Side-chain changes in a minibinder against a MarR family regulator

The target is a DNA-binding MarR family transcriptional regulator from Corynebacterium, with the sequence: MAQNSQKSSVEKNEPHTPDELARAIRPFLTKLYVAYFRISQTSDITGPQLSILERLNAAGPMRISQLAQEEGIRMPTASNTLHQLEERNLVARVRDEQDRRGVTVELTDFGREELERVANERTKYVAEMLSTIDPELLSSRERTQGVVDILGALAESYATDNVVS

The starting design is an 89-residue minibinder: SSDEEFIEELREFFSKVKENLKERLEDVEENGGDDDEELIKMLEKVIKMLKKFLKMLKDAQETGNPDMDKIDDAVEDAFPALFKLEYLM

In silico complex, binder last:
Amino acid sequence: MAQNSQKSSVEKNEPHTPDELARAIRPFLTKLYVAYFRISQTSDITGPQLSILERLNAAGPMRISQLAQEEGIRMPTASNTLHQLEERNLVARVRDEQDRRGVTVELTDFGREELERVANERTKYVAEMLSTIDPELLSSRERTQGVVDILGALAESYATDNVVS
Amino acid sequence: SSDEEFIEELREFFSKVKENLKERLEDVEENGGDDDEELIKMLEKVIKMLKKFLKMLKDAQETGNPDMDKIDDAVEDAFPALFKLEYLM
Repeated sequence: MAQNSQKSSVEKNEPHTPDELARAIRPFLTKLYVAYFRISQTSDITGPQLSILERLNAAGPMRISQLAQEEGIRMPTASNTLHQLEERNLVARVRDEQDRRGVTVELTDFGREELERVANERTKYVAEMLSTIDPELLSSRERTQGVVDILGALAESYATDNVVS
Repeated sequence: SSDEEFIEELREFFSKVKENLKERLEDVEENGGDDDEELIKMLEKVIKMLKKFLKMLKDAQETGNPDMDKIDDAVEDAFPALFKLEYLM
């Protein structure tokens, strides 16, 4: 007697629609938001500071006006955050005496080291969280790679949409 | 229940955040200058949002059937505001 086949047929073994999947995962995204925000509250590098450092690491030296635009913040806010990072020797500014709007910001060597430290700390935290869940959920590389692929695609889509209000 | 435990966690967390922001606002209002006008406005806005959210959470704790979708929506609104505020502080 196939006792478990009734449960499988009830679930229909069909792929989730985007709406069904969104409804299923949204409550967990809420909990993950709370968990991640708590990490930033204990870190000596804030979320906004980390966002700027990651952007500089990925794109290389940038003008302050470009950085402000890509972070979605106003110039005074960007300048203040960059001042805080500069005081900690995480970034360096090169002022163009001919055009003040042309000031360029870059990571220092220490800034790159600190960015790697924070990334490793966050990775370690996520690894610790994953170690507490049912190991069977993690037993298939195909399944876990699928999660990576979906989250990566969402992150790419969200970054593009963030530029358009 | 799991939902009730989560609502309590949210209430405790956001209550602490609100109180910290109120202290920051008082400090900036006493010691700040003209350059802090944007920070003050954003602090007031976020504190007001948190007061409304905490009331929603307290009401949800008092009912036997809280609307968890509404709570999730409110959390999703709160975190972008807190992240943006961190830039100003």

The site is largely helical. One stretch of the target presents Y33, V34 and F37, a hydrophobic patch bordered by polar T30 and Q41 and basic R26, K31 and R38. Another part includes the target's G47, P48, I73 and T77. All structures and binding effects described here are computed rather than measured.

Each step alters the parent, meaning the best design so far, and is compared with it. Changes are always in the binder, and they carry forward only when the variant becomes the new parent.

Step 1 makes F13L in helix 1. The starting design has no reliable placement on the target, so the contacts of its F13 are unknown. In silico, F13L should raise affinity, and the variant becomes the parent. L13 rests against target F37 and Q41, where a leucine may fit more easily than a bulky ring.

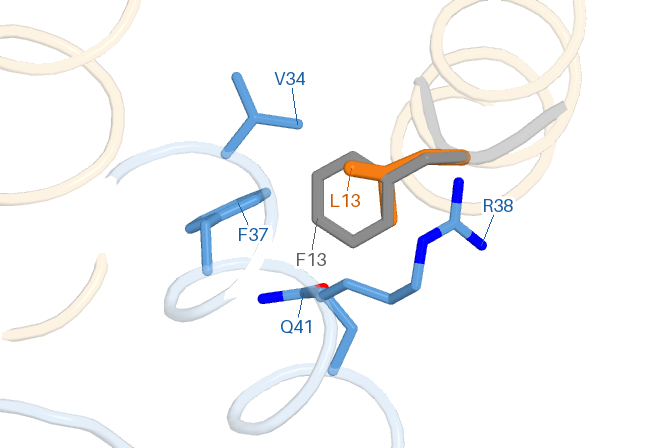
F13L near target V34, F37, R38 and Q41, with the old binder laid onto the new pose, the old side chain gray, the new one orange and target residues blue. Only one of the repeated predictions is pictured each time, with dashes for its possible hydrogen bonds; some don't hold up in repeat predictions, and the text doesn't count them.

Step 2 makes Y87K in helix 3, where the tyrosine lies against target P48, I73 and T77. The predicted effect is unfavorable for binding. The variant cannot be placed with confidence, and a flexible, charged lysine probably covers this surface less well than a ring.

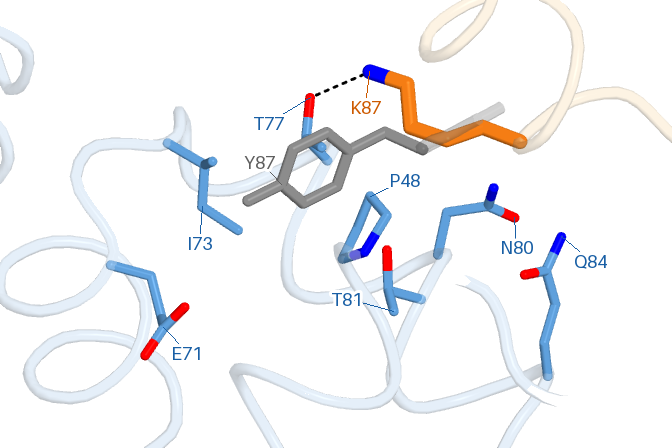
Y87K, with target residues including P48, E71, I73 and T77.

Step 3 combines F6W in helix 1 with E86R in helix 3. F6 touches target K31 and V34, while E86 hydrogen-bonds to target Q41 and meets T46 and P48. With these changes, the computed affinity falls. No dependable pose emerges, and either the larger ring or the charge reversal could be responsible.

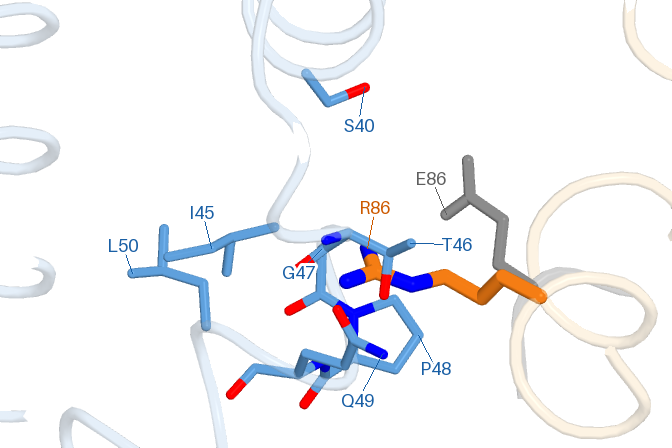
E86R near target T46, G47 and P48, with the variant laid onto the earlier design's pose.

Step 4 makes V75K, replacing a helix 3 valine that contacts target T30. This binder is predicted to be far weaker than the parent. Its position on the target is uncertain, but a long, positive side chain plausibly suits neither the available space nor the target's nearby basic residues.

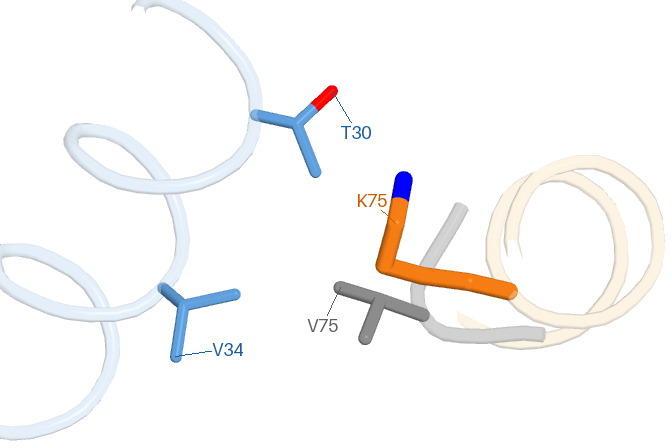
V75K beside target T30 and V34.

Step 5 makes L10Q in helix 1, where the leucine sits against target V34. In terms of predicted binding, this is a large setback from the parent. The complex is no longer well defined. Glutamine is close to leucine in size, so the likely problem is a polar amide facing a nonpolar surface.

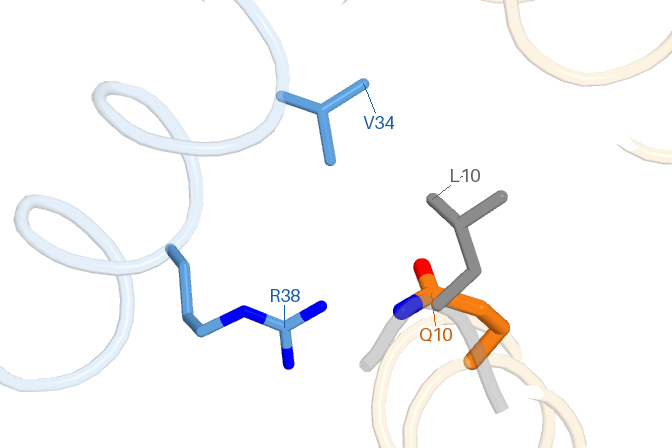
L10Q beside target V34 and R38.

Step 6 pairs F6Q with M89S. F6 lies on target K31 and V34, and M89, at the binder's tail, has a backbone hydrogen bond with target Q84. Calculations indicate that the pair disfavors complex formation, and they give no trustworthy pose. Losing the ring is a plausible cause, since a backbone bond need not depend on the side chain, but the changes are not separated.

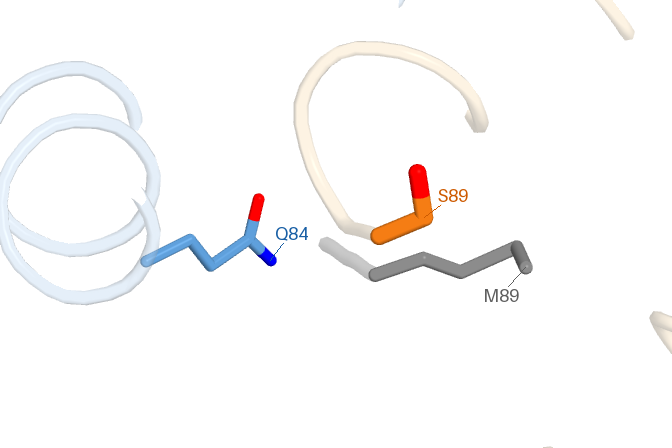
M89S beside target Q84.

Step 7 makes D72F in helix 3, where the aspartate touches target T30. In silico, D72F should raise affinity greatly, and the variant becomes the parent. F72 spans target P27, T30 and K31, and binder E76 now also leans on T30. The ring probably benefits from the nonpolar surface offered by proline, the threonine methyl group and the lysine stem, which a carboxylate would use poorly.

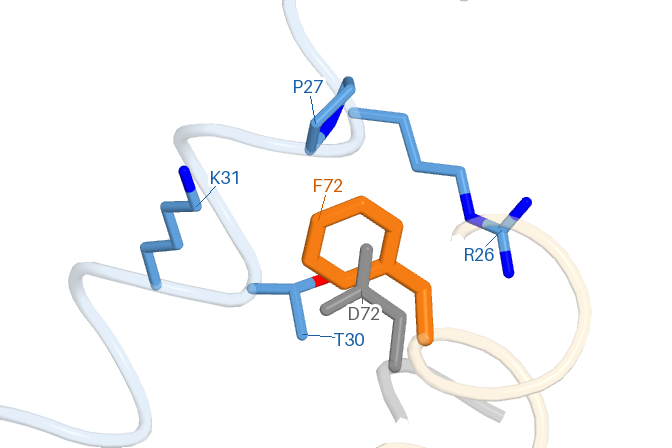
D72F among target R26, P27, T30 and K31.

Step 8 combines D34E, L82I and F83Y. Binder D34 lies in a loop without lasting target contact. In helix 3, L82 meets target F37, and F83 covers target G47 and P48. The predicted effect is favorable, and all three changes carry forward. The new residues have the same partners as the old, while binder E86 gains contact with target T46, and binder V75 and E76 stop packing against target T30. These shifts do not explain the gain or single out one change.

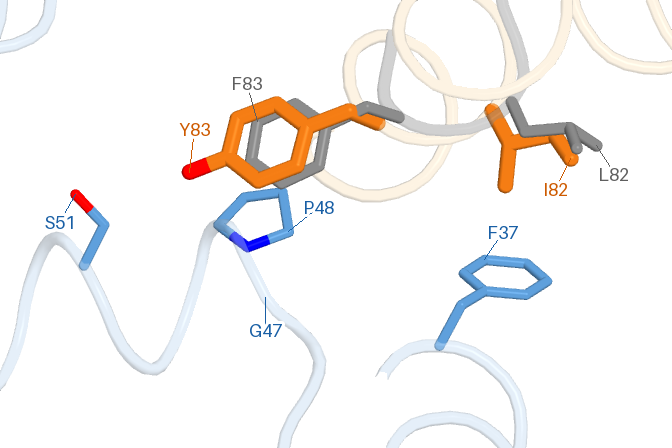
F83Y and L82I, with target F37, G47, P48 and S51.

Step 9 pairs L21A with F79V. L21, in helix 1, has no persistent target contact, whereas F79, in helix 3, lies across target Y33, V34 and F37. With this pair, the modelled affinity stays about where it was, and the parent is retained. V79 reaches only target Y33 and F37. New contacts may compensate: binder V75 meets target V34, binder E76 meets target T30, and binder D3 forms a salt bridge with target K31.

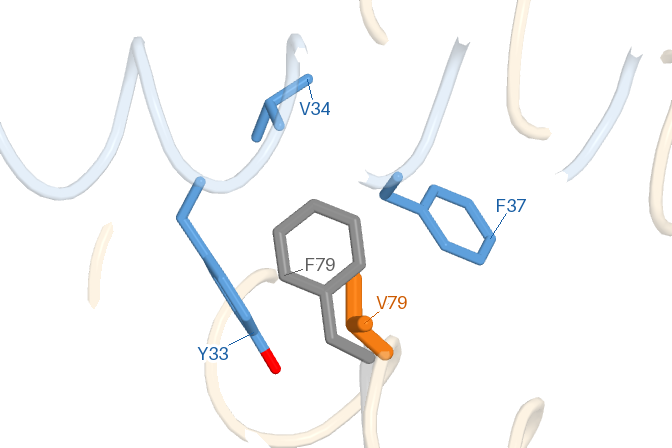
F79V facing target Y33, V34 and F37.

Step 10 makes F79V alone, removing the same ring from target Y33, V34 and F37. This binder is predicted to be comparable to the parent and is not adopted. Valine again misses V34. Elsewhere, binder Y83 reaches target F37 and backbone hydrogen bonds form with target N80, while contacts from binder F72 to target K31 and from binder E86 to target T46 lapse. Position 79 apparently does not need an aromatic ring.

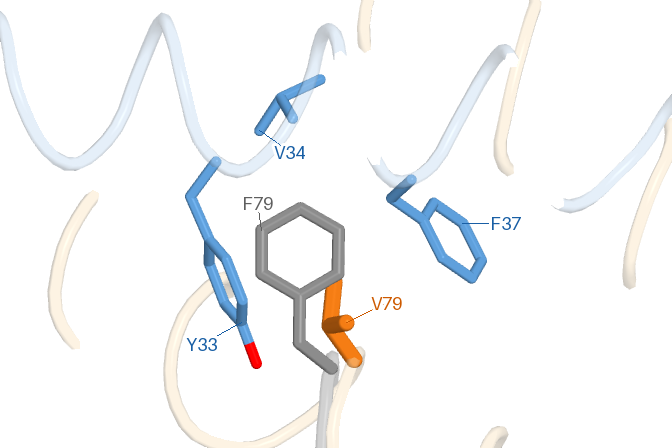
F79V as a single change, with target Y33, V34 and F37.

Step 11 makes L10A, shortening the leucine that touches target V34. In terms of computed binding, this is a loss relative to the parent. A10 only grazes target R38, although binder D3 gains a salt bridge with target K31. Together with L10Q, this suggests that position 10 needs both nonpolar character and enough length to reach V34.

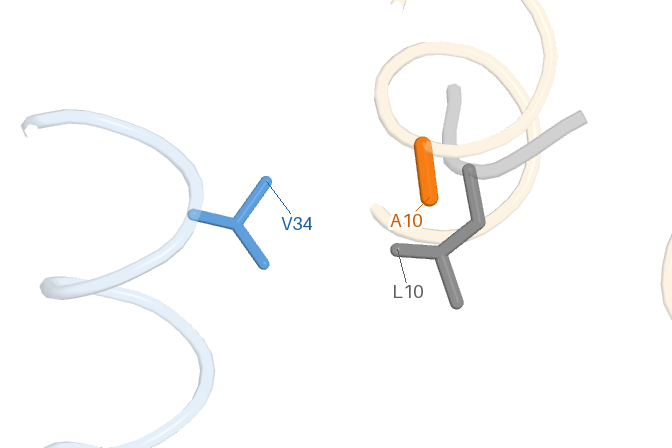
L10A beside target V34.

Step 12 makes Y87N. In this parent the tyrosine contacts target P48, I73 and T77, hydrogen-bonds to target E71 and has a backbone hydrogen bond with target T81. Calculations indicate that Y87N disfavors complex formation. Of those partners N87 keeps only P48, and binder E86 loses its hold on target Q41 and T46. Asparagine seems too short to bridge this surface.

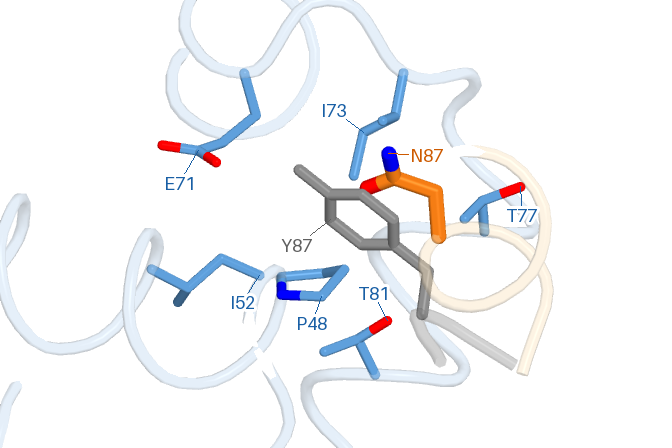
Y87N among target P48, I52, E71, I73, T77 and T81.

Step 13 combines V17H with Y87R. V17, in helix 1, rests on target F37 and Q41, and Y87 has the contacts just described. In silico, the pair should lower affinity sharply. H17 keeps F37 and hydrogen-bonds to Q41, but R87 only brushes the target, and binder E86 loses its own bond to Q41. Losing the tyrosine probably matters, as before, though the histidine may add to the cost.

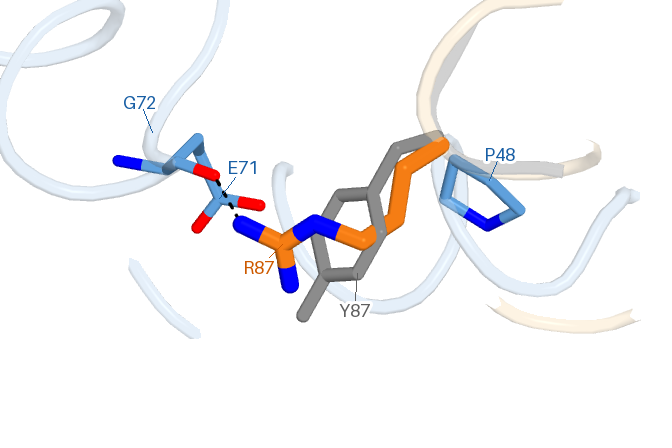
Y87R near target P48, E71 and G72, with the old binder laid onto the new pose.

Step 14 combines E9A, E76D and E86P. E9, in helix 1, skims target R38. E76 forms a salt bridge with target R26 and a hydrogen bond with T30, and E86 engages target Q41, T46 and P48. The predicted effect is strongly unfavorable. A9 and D76 preserve their contacts, but P86 keeps only target P48, and binder Y83 comes away from target G47 and P48. Proline lacks the backbone amide hydrogen that a helix uses, so distortion of helix 3 is a reasonable, though untested, explanation.

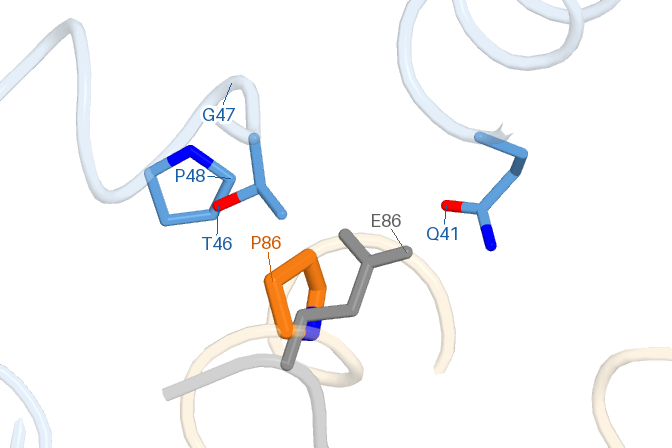
E86P with target Q41, T46, G47 and P48.

Step 15 makes F6K, replacing the ring that lies on target K31 and V34. With F6K, the expected affinity falls steeply. K6 sits close to the like charge of target K31, and other contacts disappear, including binder F14 with target F37 and binder F72 with target P27. Repulsion probably compounds the loss of nonpolar packing.

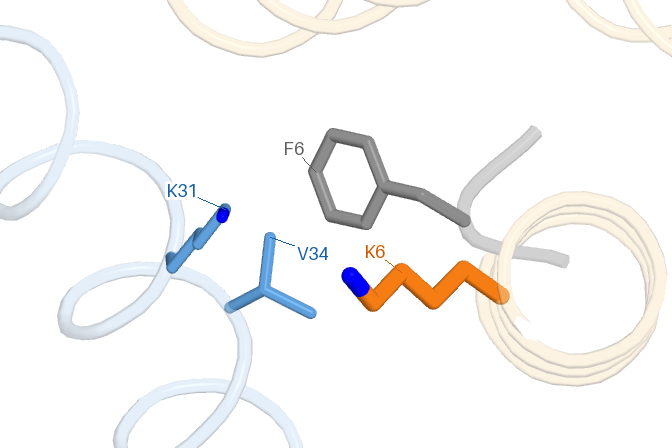
F6K beside target K31 and V34.

Step 16 pairs F79M with M89L. F79 covers target Y33, V34 and F37, and M89 has its backbone hydrogen bond with target Q84. This binder is predicted to be stronger than the parent and replaces it. M79 retains all three partners, L89 only lightly touches target N80 and Q84, and binder E76 regains packing against target T30. Flexible methionine may follow the patch more closely than a ring, but either change could supply the gain.

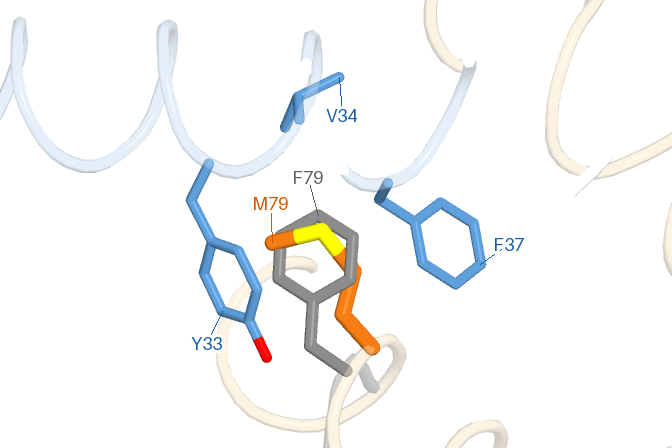
F79M facing target Y33, V34 and F37.

Step 17 pairs L13V with M56V. L13 now contacts target F37 and R38, while M56, in helix 2, has no stable target contact. In terms of predicted binding, the pair is a move backward. V13 keeps both partners, and binder E9 gains a salt bridge with target R38, although binder E76 and E86 lose some packing. The contacts offer no clear explanation. Valine's modest helix propensity could matter at either position.

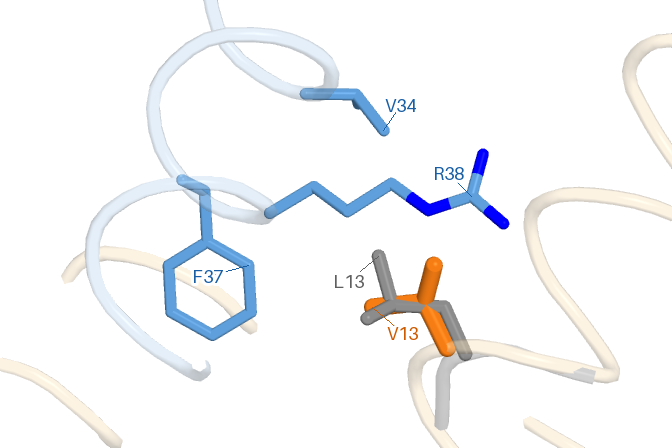
L13V beside target V34, F37 and R38.

Step 18 combines L13V, Y87A and L89M. L13 touches target F37 and R38, Y87 spans the target surface around P48, I73 and T77, and L89 skims target N80 and Q84. Calculations indicate that the combination disfavors complex formation. V13 keeps its partners and M89 recovers the backbone bond with target Q84, but A87 holds only target P48. The missing tyrosine is a likely contributor, though its share is not isolated.

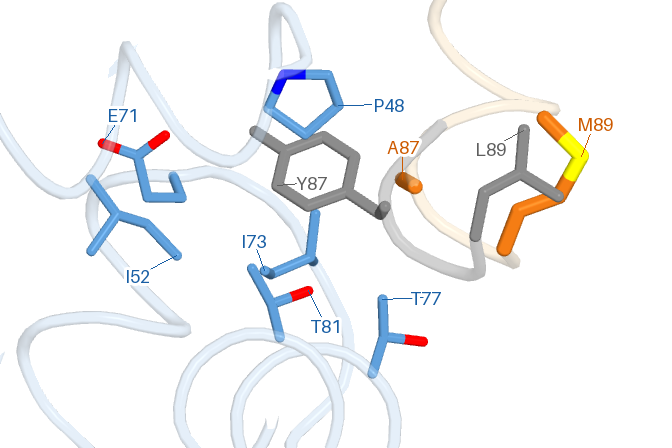
Y87A and L89M, with target P48, I52, E71, I73, T77 and T81.

The best design overall comes from step 16 and carries F13L, D34E, D72F, F79M, L82I, F83Y and M89L. It has a confidently modelled interface and is predicted to bind far better than the start. Its sequence is: SSDEEFIEELRELFSKVKENLKERLEDVEENGGEDDEELIKMLEKVIKMLKKFLKMLKDAQETGNPDMDKIFDAVEDAMPAIYKLEYLL

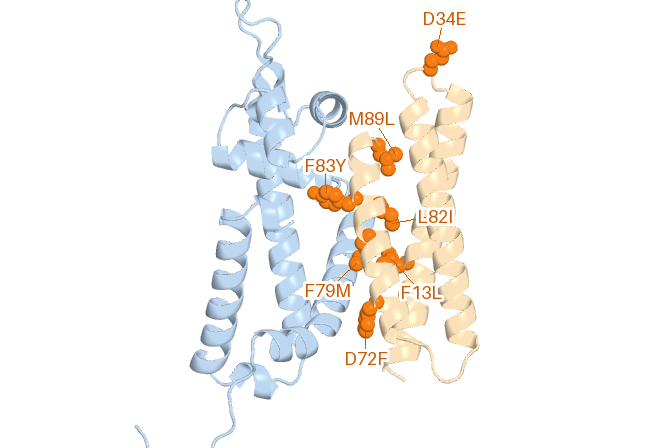
The whole final complex, with the target pale blue, the binder pale orange and side chains that differ from the start as orange spheres.

The predictions favor a binder that covers the target's V34 and F37 patch with nonpolar side chains from helices 1 and 3. Binder F6, L10, L13, F14, V17, M79 and I82 do this work. Leucine is preferred to alanine or glutamine at position 10 and to phenylalanine at 13, whereas position 79 accepts several hydrophobic shapes. At one end of the interface, phenylalanine at 72, against target P27, T30 and K31, gives the largest predicted gain. At the other, binder Y83 covers target G47 and P48, and binder Y87 combines broad packing with a hydrogen bond to target E71. Every variant that replaces Y87 fares worse.

The favored design also keeps acidic residues where the target offers partners, with binder D73 and E76 facing target R26 and binder E86 facing target Q41. The predictions argue against lysine at 6 or 75, near the target's basic residues, and against shortening or adding polarity to the side chain at 10. Less certainly, because they appear only alongside other changes, arginine or proline at 86 and valine at 13 are also disfavored.